Researcher: The target is a bacterial molybdopterin synthase sulfur carrier subunit: MATIFIPPSLQPLTDGVEKVELDVARVGDAVHSLEQQFPGIANRLCDGDQLAAGLQVSVDGSVRSMGLLSPLGTDSEVHFLPAIGGG

The starting binder is a nanobody: QWQLVESGGGLVQAGGSLRLSCTASGFTFSDFMMGWYRQTAGNEREWVAAITRSGSPMYADSVKGRFTISRDNAKNTVYLQMNSLKPEDTAVYYCAATLIDMERGTIKERYWGQGTPVTVSS

How does it sit on the target?

Modeller: All structures and rankings here are computed predictions, with no experiment to confirm them. Numbering runs sequentially along each chain, without an antibody scheme.

The binder's M33 and I100 rest against target F38, while W47 and A50 cover target P39 in the same loop. In CDR2, T52 and R53 meet target D15, the arginine through a salt bridge, and M58 leans on target L13. In CDR3, M102 touches target V17, R104 pairs with target E21, and G105 and I107 meet target Q37.

Researcher: What happens with I100F and I107V together in CDR3?

Modeller: That variant ranks far lower than the start, which remains the baseline. The isoleucines lie against target F38 and Q37, and with both replaced there is no reliable placement of the binder. The larger ring may crowd the site, but the two effects cannot be separated here.

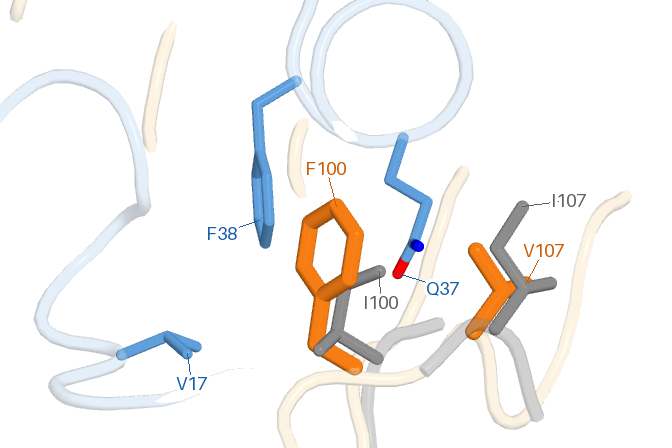
I100F and I107V beside target V17, Q37 and F38, with old side chains gray, new ones orange and target residues blue. Here and below, any dashes link polar atoms that lie close in one sampled model; the text follows the consensus of the predictions, so the two can differ.

Researcher: And S56D, in CDR2?

Modeller: It ranks lower. The serine only grazes target P12, and with aspartate the binder's position becomes uncertain. A negative charge may be unwelcome beside that nonpolar ring.

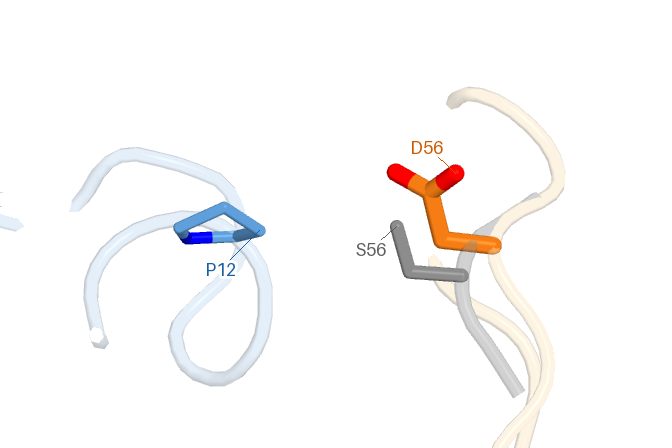
S56D next to target P12.

Researcher: How does M58N fare, also in CDR2?

Modeller: This one ranks higher and becomes the baseline. Methionine's contact with target L13 gives way to a hydrogen bond from asparagine to the backbone of target P39. A short amide seems well suited to reaching that loop's main chain.

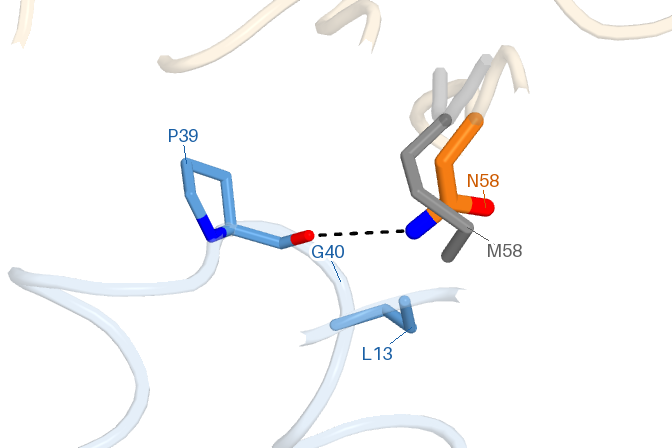
M58N with target L13, P39 and G40.

Researcher: What about M102R in CDR3?

Modeller: The variant ranks higher, so R102 joins N58 in the baseline. Where methionine lay against target V17, arginine forms a salt bridge with target D15 and a hydrogen bond to its backbone. The binder's R53 loses a backbone hydrogen bond to that aspartate, but the new pairing apparently outweighs the loss.

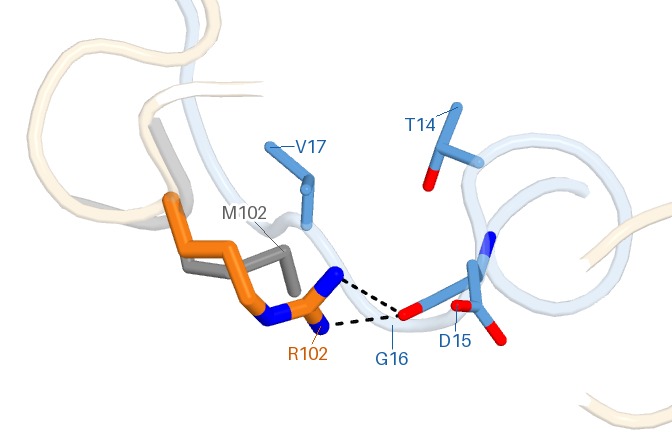
M102R alongside target T14, D15, G16 and V17.

Researcher: What does I107V do on its own?

Modeller: It ranks lower, and isoleucine stays. Valine still touches target Q37, but the binder's I100 no longer does. Removing one carbon may loosen the packing there, and a new hydrogen bond from binder S54 to target D15 evidently does not compensate.

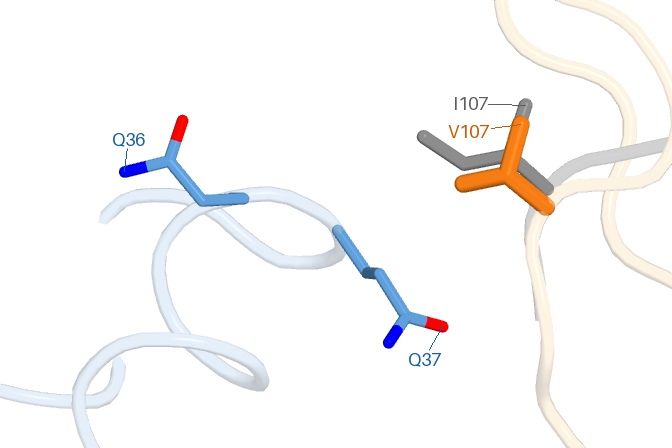
I107V near target Q36 and Q37.

Researcher: And its neighbour, T106S?

Modeller: The ranking is essentially unchanged, and the baseline keeps threonine. It brushes target E21 and Q37, while serine brushes only Q37, so the methyl group seems to matter little. Binder S54 again gains a bond to target D15, with no evident benefit.

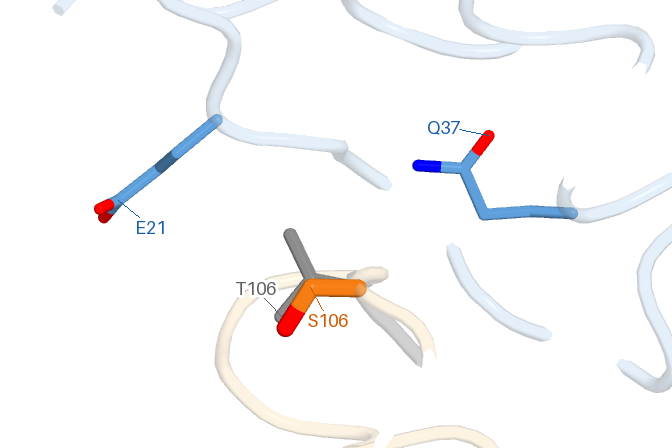
T106S with target E21 and Q37.

Researcher: Suppose CDR2 takes T52F and N58E together.

Modeller: The pair ranks far lower. Phenylalanine keeps threonine's contact with target D15 and adds target L13. Glutamate also reaches L13 and forms a salt bridge with target R44. However, the hydrogen bond to target P39 disappears, as does binder I100's contact with target Q37. Those losses may outweigh the additions, though neither mutation can be blamed alone.

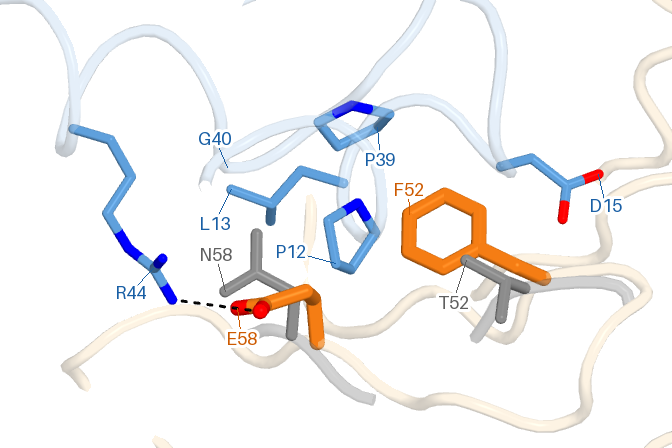
T52F and N58E among target L13, D15, P39 and R44.

Researcher: How about R110Y, toward the end of CDR3?

Modeller: It ranks far below the baseline. Arginine donates a hydrogen bond to the backbone of target Q36, whereas tyrosine finds no lasting contact, and binder I100 slips off target Q37. The long, flexible arginine probably helps hold CDR3 against this helix.

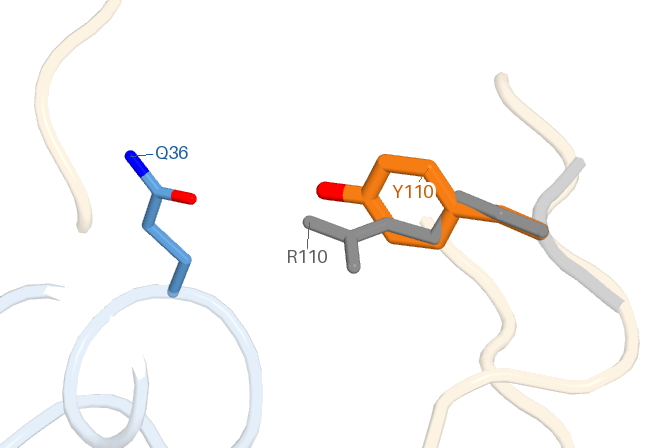
R110Y beside target Q36.

Researcher: And R102Y combined with R110H?

Modeller: That also ranks far lower. It removes the arginines that bond to target D15 and Q36, and no dependable pose emerges from which to read new contacts. Losing two polar anchors is a plausible cause, with each one's share unknown.

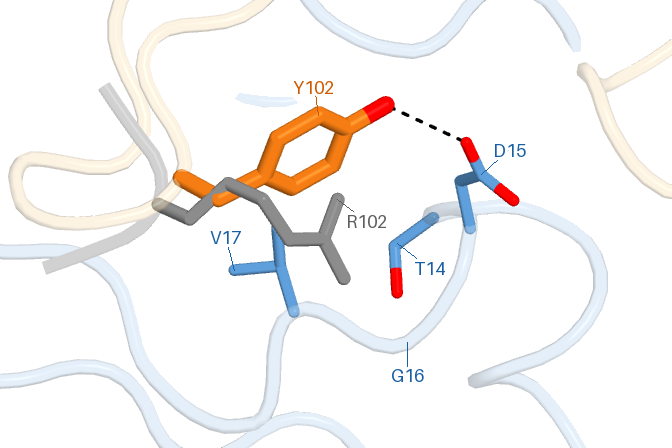
R102Y near target T14, D15, G16 and V17.

Researcher: What does R102K do?

Modeller: Lysine ranks lower. It keeps the positive charge but makes no persistent target contact, and binder I100 loses target Q37, although R53 regains its backbone bond to target D15. Charge alone seems insufficient: arginine's broad guanidinium group can engage the aspartate's side chain and backbone together.

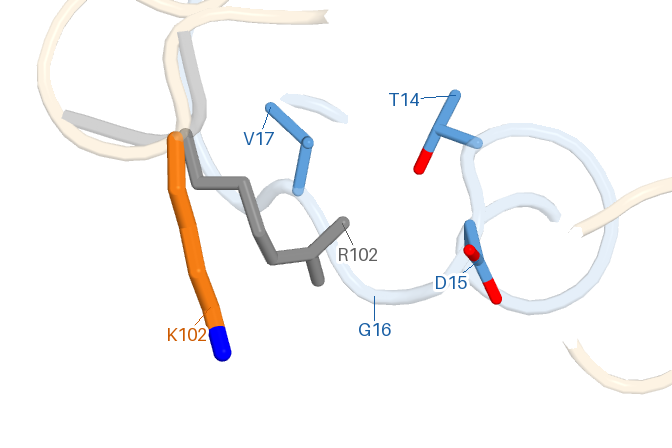
R102K with target residues T14 through V17.

Researcher: What about R102M with I107T?

Modeller: Together they rank far lower. Methionine returns to target V17 and gives up the bonds to target D15, undoing an earlier gain. Threonine trades isoleucine's packing on target Q37 for hydrogen bonds to it. These do not rescue the variant, though threonine's own effect is not isolated.

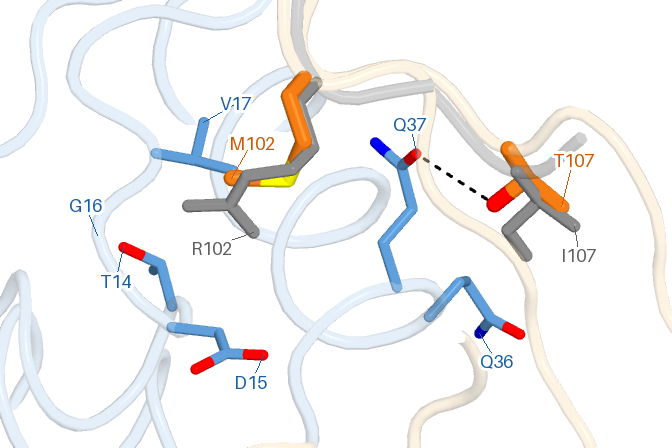
R102M and I107T with target D15, V17, Q36 and Q37.

Researcher: Back in CDR2, how does S56G compare?

Modeller: It ranks about level with the baseline, which keeps serine. Glycine loses only a glancing touch on target P12, suggesting that the serine side chain contributes little.

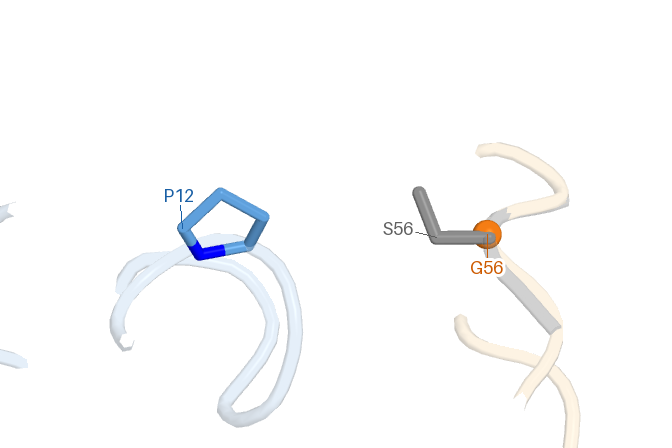
S56G beside target P12.

Researcher: And R104H in CDR3?

Modeller: The ranking hardly moves, and arginine is retained. Both residues lie against target E21, in a strand, and make a hydrogen bond with it from backbone to backbone. That bond needs no particular side chain, which may explain the tolerance.

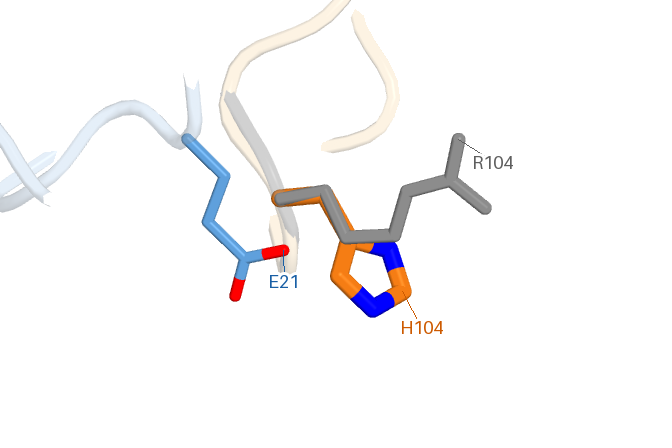
R104H next to target E21.

Researcher: What happens with M33I in CDR1?

Modeller: The variant ranks lower. Isoleucine still contacts target F38, as methionine does, but binder I100 loses its contact with target Q37. The stiffer, branched side chain may disturb nearby packing that flexible methionine accommodates.

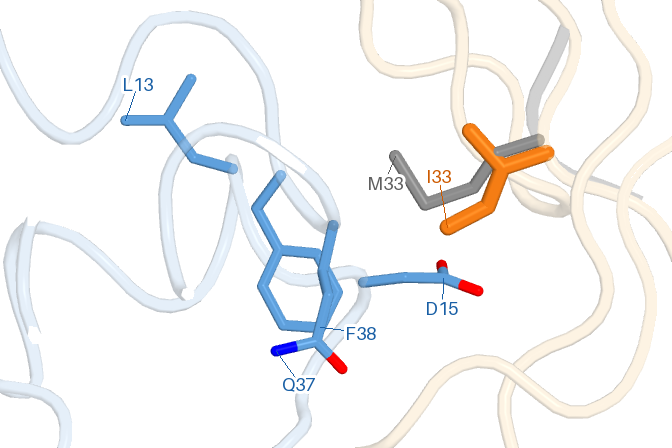
M33I among target L13, D15, Q37 and F38.

Researcher: How does G105L fare in CDR3?

Modeller: It ranks far lower. In the baseline, glycine sits close to target V17, K19, V20, Q37 and F38, touching each only lightly. With leucine, the binder has no well-defined placement. There is probably too little room for that side chain, or the loop may need glycine's backbone freedom.

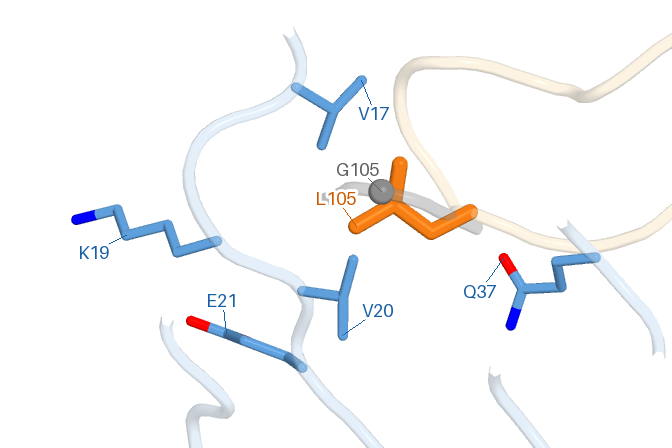
G105L with target V17, K19, V20, E21 and Q37.

Researcher: What about T52V and S56Y together in CDR2?

Modeller: This pair ranks higher, and both mutations enter the baseline. Valine rests on target D15 much as threonine does. Where serine only skimmed target P12, tyrosine lies against both P12 and L13. Covering that nonpolar helical patch with a ring is a likely explanation, but neither mutation appears alone, so the credit belongs to the pair.

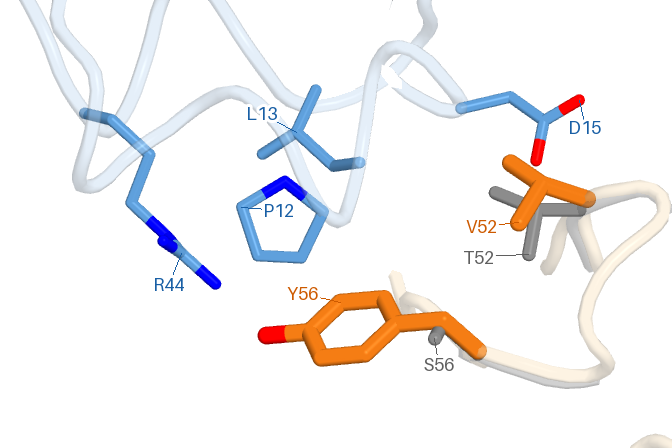
T52V and S56Y with target P12, L13, D15 and R44.

Researcher: And R53Y in the same loop?

Modeller: That ranks far below the new baseline. Arginine lies along target D15 and forms a salt bridge with it, while neutral tyrosine scarcely reaches it. Binder M33 gains contact with target P39, but this appears a poor exchange for the charge pair.

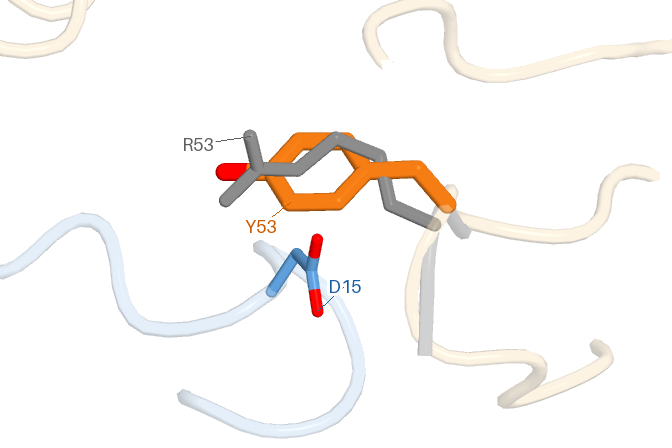
R53Y beside target D15.

Researcher: How does R102L compare, in CDR3?

Modeller: Leucine ranks far lower. It cannot replace arginine's bonds to target D15 and settles on no other target residue. Binder R104 also stops packing against target E21, so the disturbance may spread along the loop.

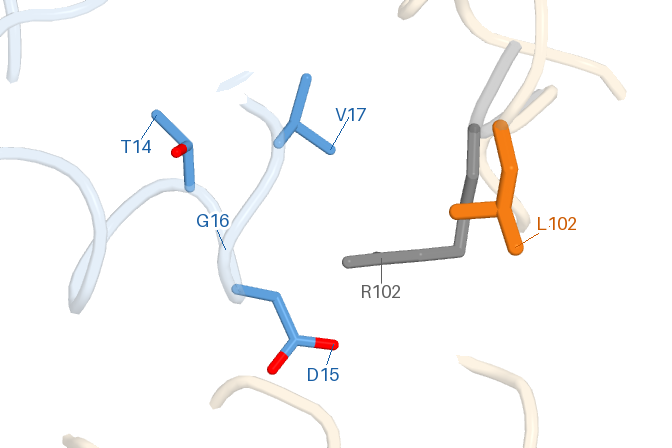
R102L near target T14, D15, G16 and V17.

Researcher: And R102F?

Modeller: It too ranks far lower. The ring does lie against target D15 and V17, but the salt bridge and hydrogen bond are gone, and binder R104 again loses its packing on target E21. Filling the space seems no substitute for arginine's polar bonds.

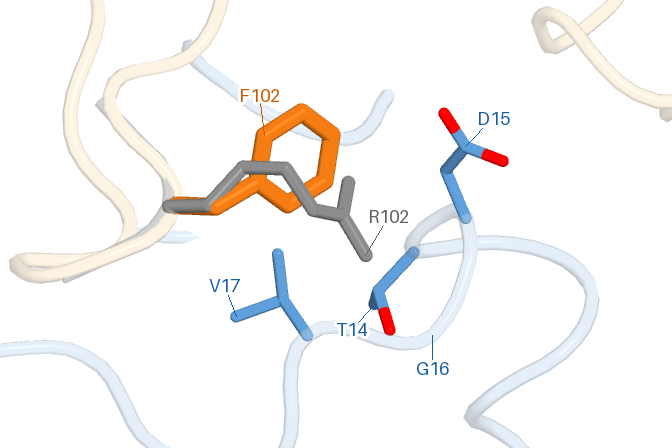
R102F alongside target T14, D15, G16 and V17.

Researcher: Which design comes out best overall?

Modeller: The one carrying T52V, S56Y, M58N and M102R, which ranks far higher than the start and has a confidently predicted interface. Its sequence is: QWQLVESGGGLVQAGGSLRLSCTASGFTFSDFMMGWYRQTAGNEREWVAAIVRSGYPNYADSVKGRFTISRDNAKNTVYLQMNSLKPEDTAVYYCAATLIDRERGTIKERYWGQGTPVTVSS

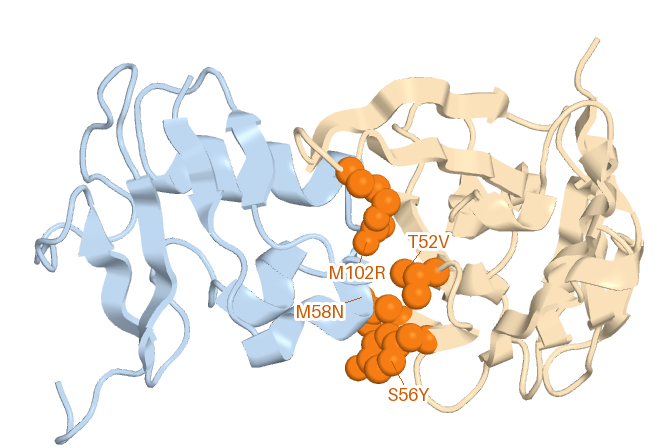
The whole final complex, with the target pale blue, the binder pale orange and side chains that differ from the start as orange spheres.

Researcher: So what does this target want from a binder?

Modeller: The predictions favor arginines at binder positions 53 and 102, both paired with target D15. They also favor side chains that bond to the target's backbone, with N58 reaching target P39 and R110 reaching target Q36. Around target Q37 to G40, the preferred design keeps nonpolar packing from M33, W47, I100 and I107, with glycine at 105. Tyrosine at 56 over target P12 and L13 is favored in combination with valine at 52. Binder positions 104 and 106 tolerate histidine and serine respectively.

The predictions argue against replacing the arginines at 53, 102 or 110, even with lysine at 102. They also disfavor bulk at 105, aspartate at 56, isoleucine at 33, a shorter side chain at 107, and phenylalanine at 52 paired with glutamate at 58.